Designing a nanobody against a DUF2442 domain-containing protein from Eubacteriales

Target sequence: MSSRSEMQPPTILRVMPLEGFRLRLELGSGSVLDLDMSNRLDTIRFCPLREPEVFQSVTTDGRRLYFGRALEITAEEAMSLAMVPPPRYVPGGEKSG

Starting nanobody, numbered sequentially rather than by an antibody scheme: EVQLVESGGGLVQAGGSLRLFCAASGFTLSNYNVAWLRQAPGKRREWVAYINSDGYTYYADSVRDRFTISRDNAKNTVSLQMNSLKPEDTAIYFCAAIDSSYEGGSYDSDEKAHWGQGTQVTVSS

In silico complex, binder last:
């Protein structure tokens, strides 16, 4: 019970958009990491980020990244995206019928 | 059951216009973000236009000021008005809808979306 309540999601103290659709994230742990979004811009969720003004509008409240009103990403999701190679293809299974 | 179906494609001369429609059945588009994508022969599928559930719109540079995406929640449709068409706009156009509350990882997003089968747009010079 109590040990689980001591685990917290990562905190993003600062986000900086970089060239090439990359984000530099400064974390509460003191770590700095770069999240490469360039190979994810062909997905439905992230395609608005292809607009430079949307991508460059990124802000954080510590728990989420906000790209204007287009979309938001939780800190936990940002960490997951940074650790998983971006897919060029979604494996088959979209053809529902 | 659940379907997303495009219509309105066809053959048009350069400089002409077409209006594509994306109609949902079996689910309500009002809670969905909707994108139009296109795929030309021999090329990768590329994003064209996007409208979120609140009605905010975004466009690829190649179509900005020529294409207009809009939604009609009462008819459960999203449309793409394409003006000043060019031969390079020739492609199969797809609509795709994803729940606006979706927070999964990137590899999940297209798998969780509803996709249409596409409609052909051909622009002759």

All structures and effects on binding described here are computed predictions, not laboratory measurements.

1. Q: The starting binder has no reliable pose, so its contacts are unknown. What does A35->D/N52->V/E103->Y, spanning CDR1, CDR2 and CDR3, do? A: The variant is predicted to bind more weakly than the start, which is kept. It has no reliable pose either, so contacts cannot explain the result.

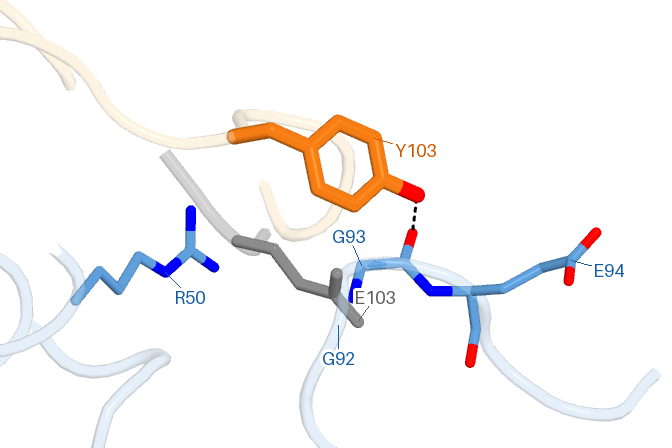
E103->Y near target R50 and E94, with the old binder laid onto the new pose, the old side chain gray, the new one orange and target residues blue. Each close-up shows one of several predicted models, with close polar atoms joined by dashes; the text follows the consensus of the predictions, so the two can differ.

2. Q: What follows from Y56->K/D110->N, in the binder's CDR2 and CDR3, where neither old residue has a known partner? A: Predicted binding is weaker, and the start stays. The substitutions make the binder more positive, but without a trustworthy pose the role of charge is unclear.

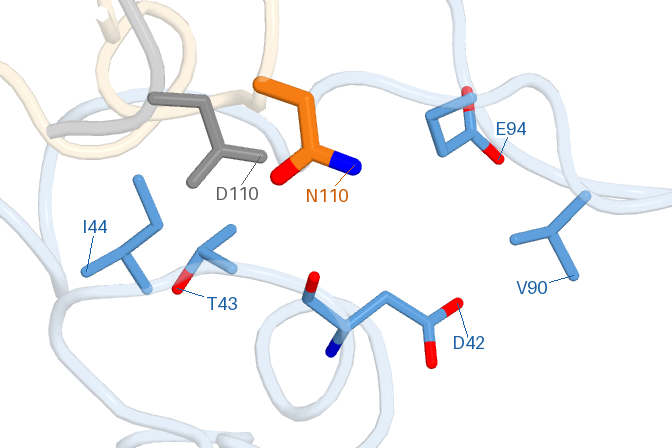
D110->N with target D42, T43 and I44.

3. Q: How does the binder fare with E103->D/S106->K/E111->W, all in CDR3 and again with no known contacts? A: It is predicted to bind more weakly than the start. Its placement remains uncertain, leaving no structural explanation.

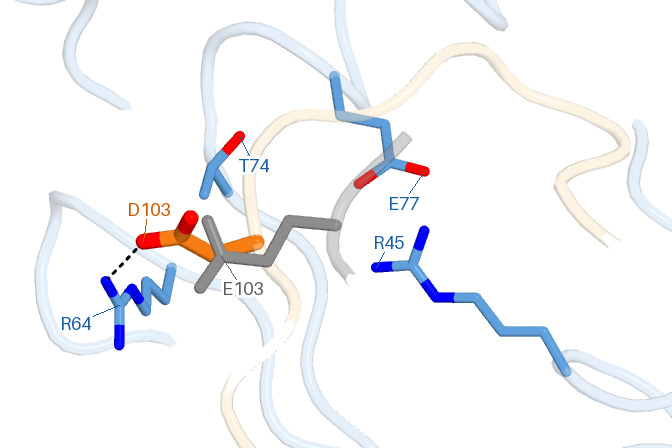
E103->D with target R45, T74 and E77.

4. Q: What about Y58->M/I98->L/Y107->D, which changes the binder's CDR2 at 58 and CDR3 at 98 and 107, none with established contacts? A: This design is predicted to bind far more tightly and becomes the best design so far. A credible pose appears: binder M58 rests against target P48, V54 and A70, and binder L98 against target I44 and R45. Binder D107 lies against target R40 and P87, forming a salt bridge with the arginine. Nonpolar packing and complementary charge probably help, though this trial cannot divide the credit.

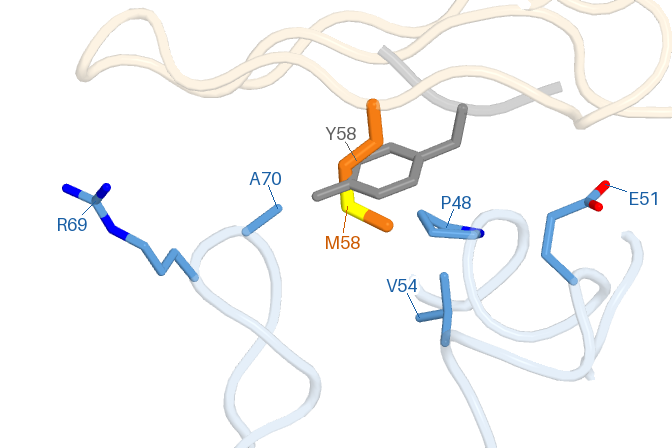
Y58->M with target P48, V54 and A70.

5. Q: Binder D107 pairs with target R40 and contacts P87. What does D107->Q do? A: Binding is predicted to be weaker than for the best design so far, so D107 stays. The glutamine only grazes target R40. A neutral amide cannot replace the salt bridge, which likely explains the decline, although binder W47 also loses its packing against target P48.

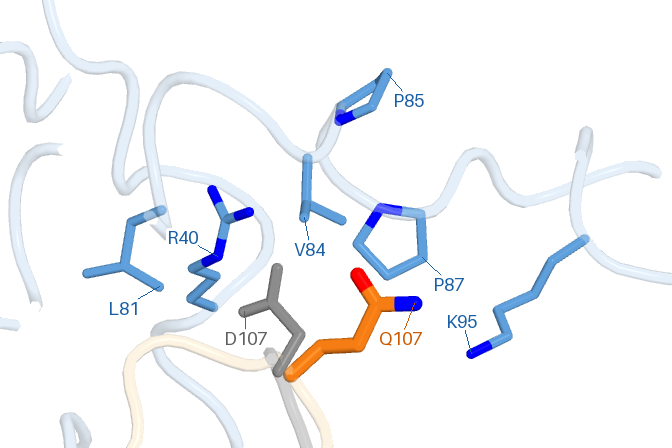
D107->Q with target R40 and P87.

6. Q: In CDR3, binder G104 brushes target E77, while binder S109 lies against target R45 and hydrogen-bonds to its backbone. What comes of G104->R/S109->N? A: Much weaker binding is predicted, and the pair is dropped. No dependable pose remains. The loop may need glycine's flexibility or serine's compact hydroxyl, but the effects cannot be separated.

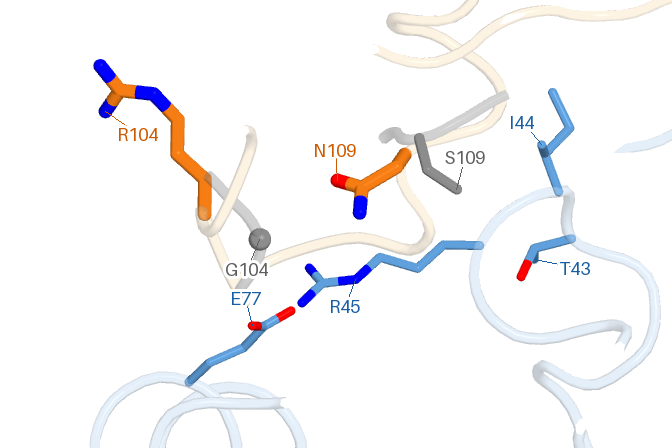
G104->R/S109->N with target I44, R45 and E77.

7. Q: Binder G105 lightly touches target E77, S80 and L81, binder D107 pairs with target R40, and binder A113 contacts target I44. What does G105->A/D107->I/A113->E do to this CDR3 surface? A: The variant is predicted to bind far more weakly and is discarded. It can no longer be placed reliably. Removing the acid beside target R40, adding one beside nonpolar I44, or restricting the loop could each contribute.

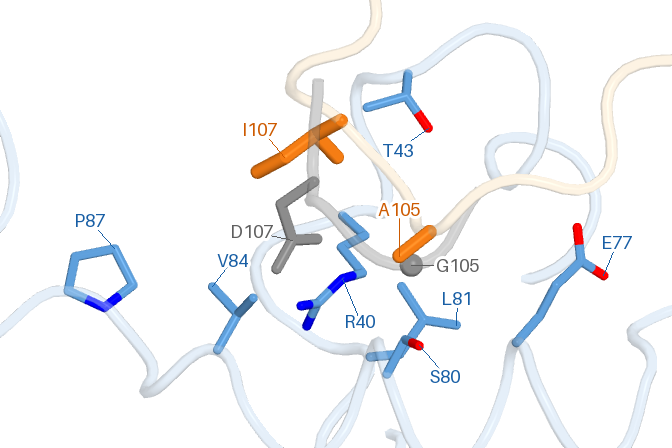
G105->A/D107->I with target R40, E77, S80 and L81.

8. Q: Binder L98 in CDR3 sits against target I44 and R45. How does L98->V compare? A: It is predicted to bind much more weakly, so leucine stays. The pose becomes uncertain. Valine is also nonpolar, but it is shorter and branches nearer the backbone, suggesting that reach and shape matter here.

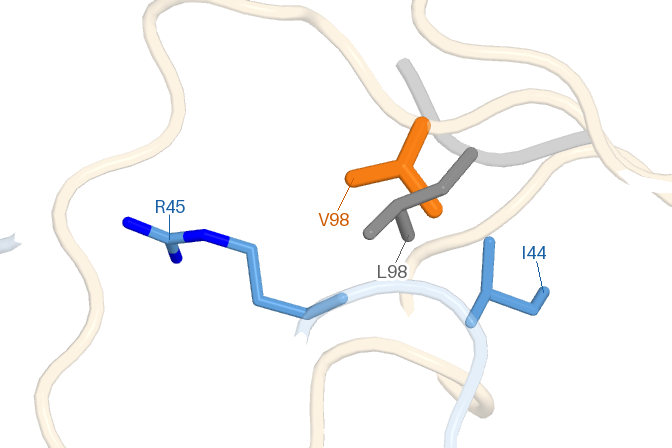
L98->V with target I44 and R45.

9. Q: Binder A96, at the base of CDR3, also contacts target I44. What happens with A96->F? A: Predicted binding is far weaker, and alanine is retained. The variant has no convincing pose. An aromatic ring probably cannot fit where a methyl group meets the target's isoleucine.

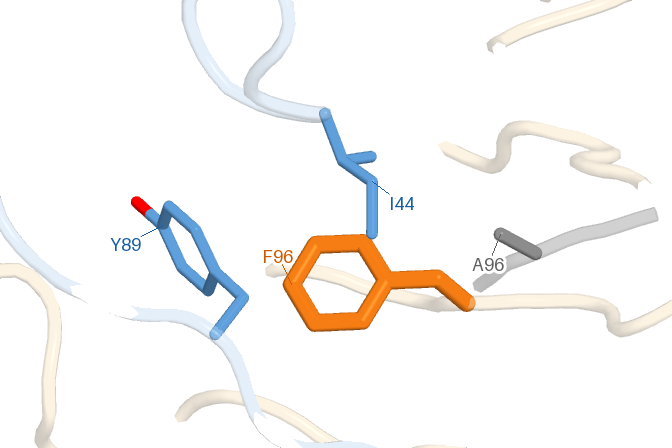
A96->F with target I44 and Y89.

10. Q: What does D107->I do alone, given that binder D107 contacts target R40 and P87? A: The binder is predicted to bind more weakly, so aspartate remains. Isoleucine makes no lasting target contact. Together with the glutamine result, this points to the value of a negative charge facing target R40. The decline is smaller than in trial 7, suggesting that G105->A, A113->E or both added to the loss there.

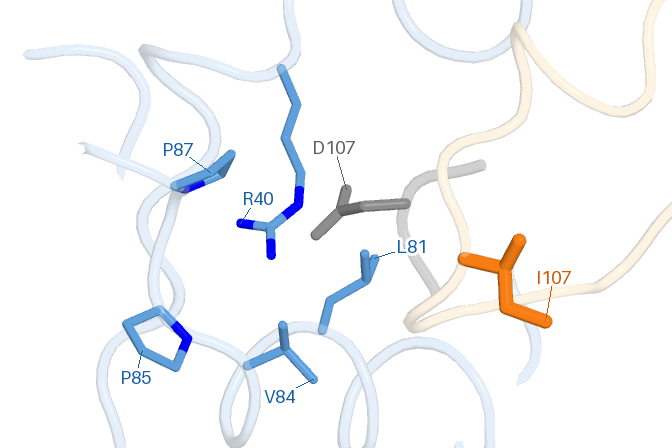
D107->I with target R40, L81 and P87.

11. Q: In CDR2, binder Y56 lies against target R69 and A70, and binder M58 against target P48, V54 and A70. What is the effect of Y56->D/M58->L? A: Tighter binding is predicted, and both substitutions join the best design so far. Each new residue keeps its predecessor's partners, and D56 adds a salt bridge to target R69. Binder N52 also gains hydrogen bonds to the backbone of target R69 and A70. The charge pair is a plausible cause, but leucine's fit may contribute too.

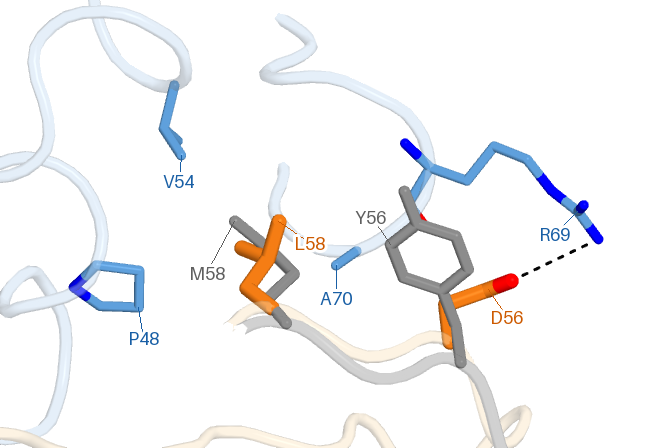
Y56->D/M58->L with target P48, V54, R69 and A70.

12. Q: Binder T57 in CDR2 grazes target A70. Binder D110 in CDR3 contacts target T43 and hydrogen-bonds to target Y89 and the I44 backbone. What does T57->F/D110->R bring? A: The variant is predicted to bind far more weakly and is set aside. F57 still only grazes target A70, while R110 finds no stable partner. The pose shifts, and binder D107 loses its salt bridge to target R40. Replacing a short hydrogen-bond acceptor with a long cation at 110 is a likely cause, though it is not isolated here.

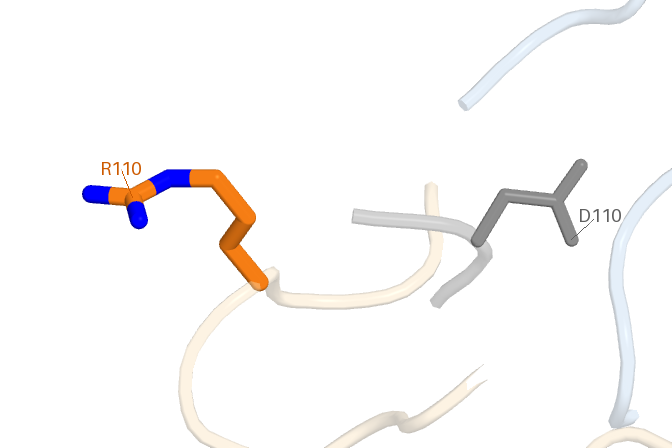
D110->R, with the old binder laid onto the new pose and no target residue near enough to draw.

13. Q: Binder L98 contacts target I44 and R45, and binder D107 contacts target R40 and P87. What happens when L98->I/D107->Y restores the starting residues? A: The prediction is for much weaker binding, so neither is adopted. I98 scarcely reaches target I44, Y107 has no persistent contact, and binder S109 loses its hold on target R45. At least one of trial 4's CDR3 substitutions therefore seems important for seating the loop.

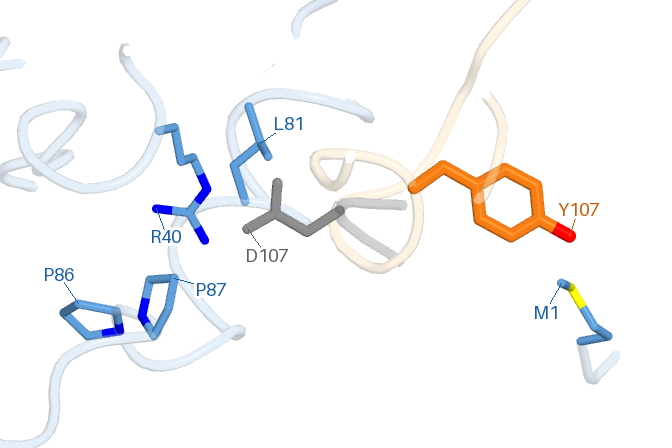
D107->Y with target R40, L81 and P87.

14. Q: Binder A35 in CDR1 rests against target I44. How does A35->V fare? A: It is predicted to bind more tightly and becomes the best design so far. V35 itself only skims target I44 and C47, so its own contacts do not explain the gain. Elsewhere, binder W47 gains a hydrogen bond to target E51, binder Y50 gains one to the target A70 backbone, and binder E103 settles against target E77. The larger side chain may act indirectly by adjusting how the surfaces meet.

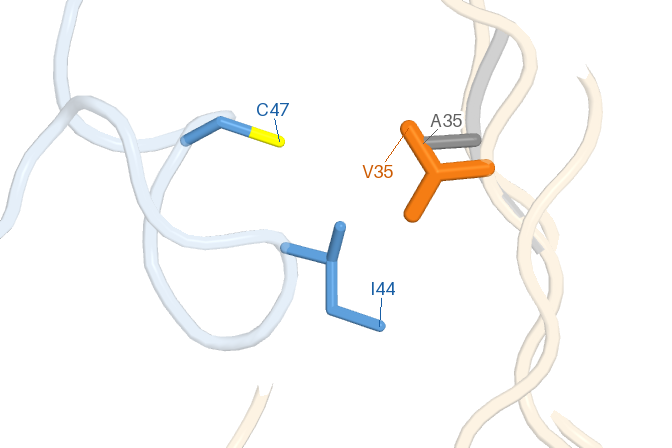
A35->V with target I44 and C47.

15. Q: Binder D56 pairs with target R69, binder L58 covers target P48, V54 and A70, and binder S109 hydrogen-bonds to the target R45 backbone. What results from D56->S/L58->K/S109->T? A: Far weaker binding is expected, and the set is rejected. No reliable pose survives. Possible reasons include the lost acid at 56, a charge on the nonpolar patch at 58, and crowding by the extra methyl group at 109.

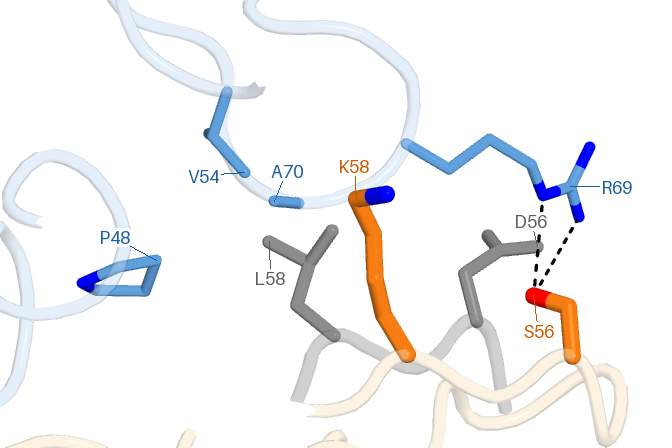
D56->S/L58->K with target P48, V54, R69 and A70.

16. Q: Binder L98 still contacts target I44 and R45. What does L98->V do now that the binder carries V35, D56 and L58? A: Again it is predicted to bind much more weakly, and leucine is kept. This time a pose is available: valine contacts target I44 but not R45. Binder Y102 also loses its packing on R45, and the hydrogen bonds gained in trial 14 disappear. Leucine's shape probably lets it span both target residues, which neither valine nor isoleucine is seen to do.

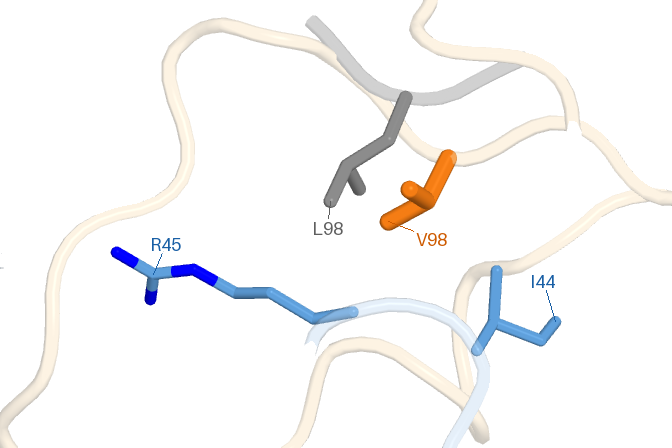
L98->V with target I44 and R45.

17. Q: In CDR2, binder Y50 lies against target P48 and A70 and hydrogen-bonds to the latter's backbone. In CDR3, binder Y102 contacts target R45, and binder E103 touches target E77 near E76. What does Y50->S/Y102->D/E103->D do? A: The variant is predicted to bind far more weakly and is not carried forward. Only glancing contacts remain at these positions: S50 with target P48, D102 with target R45 and E77, and D103 with target E77. Binder W47 and N52 also lose hydrogen bonds. Removing broad aromatic surfaces is a likely cause, though no substitution can be singled out.

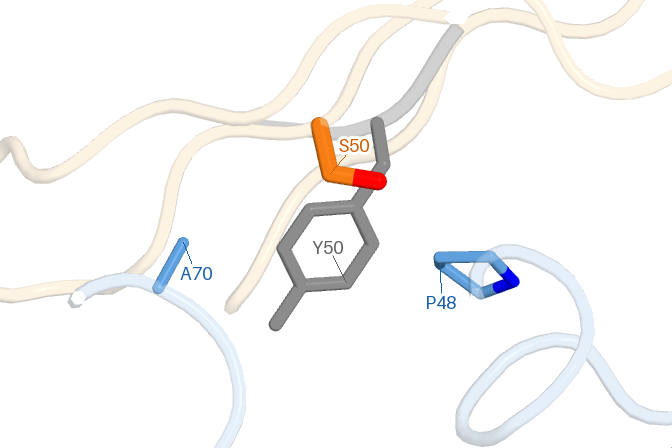
Y50->S with target P48 and A70.

18. Q: In the best design so far, binder D110 hydrogen-bonds to the backbone of target I44. What follows from D110->Y? A: Predicted binding is much weaker, so aspartate stays. Tyrosine leans against target T43 without making that bond, and the contacts gained by binder W47, Y50 and E103 in trial 14 are lost. The site seems to suit a compact carboxylate better than a bulky ring.

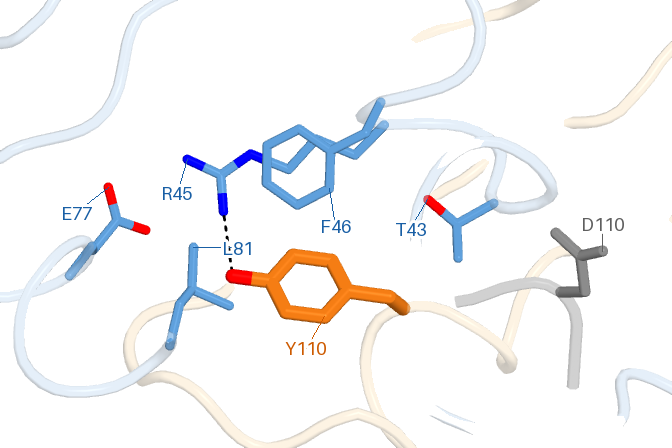
D110->Y with target T43, R45 and F46, the old binder laid onto the new pose.

The best design overall comes from trial 14. It carries A35->V/Y56->D/Y58->L/I98->L/Y107->D, has a confidently modelled interface, and is predicted to bind far more tightly than the start.

Final sequence: EVQLVESGGGLVQAGGSLRLFCAASGFTLSNYNVVWLRQAPGKRREWVAYINSDGDTLYADSVRDRFTISRDNAKNTVSLQMNSLKPEDTAIYFCAALDSSYEGGSDDSDEKAHWGQGTQVTVSS

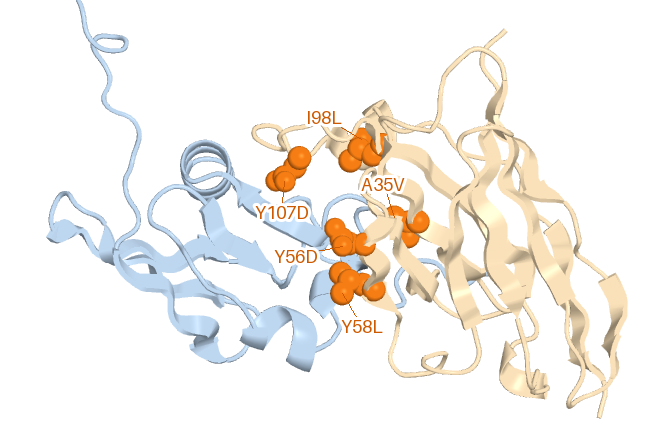
The whole final complex, with the target pale blue, the binder pale orange and side chains that differ from the start as orange spheres.

The predictions favor a closely fitted nonpolar surround for target I44, formed by binder A96, L98 and A113 with framework L37 and W115. Shape matters here: leucine is preferred to valine at 98, alanine to phenylalanine at 96, and valine to alanine at nearby 35. The target patch of P48, V54 and A70 suits a nonpolar residue such as leucine at binder 58, alongside aromatic W47 and Y50.

Around these patches, the predictions favor aspartates at binder 107 and 56, facing target R40 and R69, with the clearer evidence at 107. Compact polar residues, binder N52, S109 and D110, hydrogen-bond to the target backbone, while binder Y102 rests against target R45. The predictions argue against neutralizing binder 107, shortening 98, or adding bulk at 96 or 110. Less certainly, since these substitutions come in groups, they also disfavor charges at binder 58 or 113, replacing the glycines at 104 and 105, and removing the aromatic rings at 50 and 102.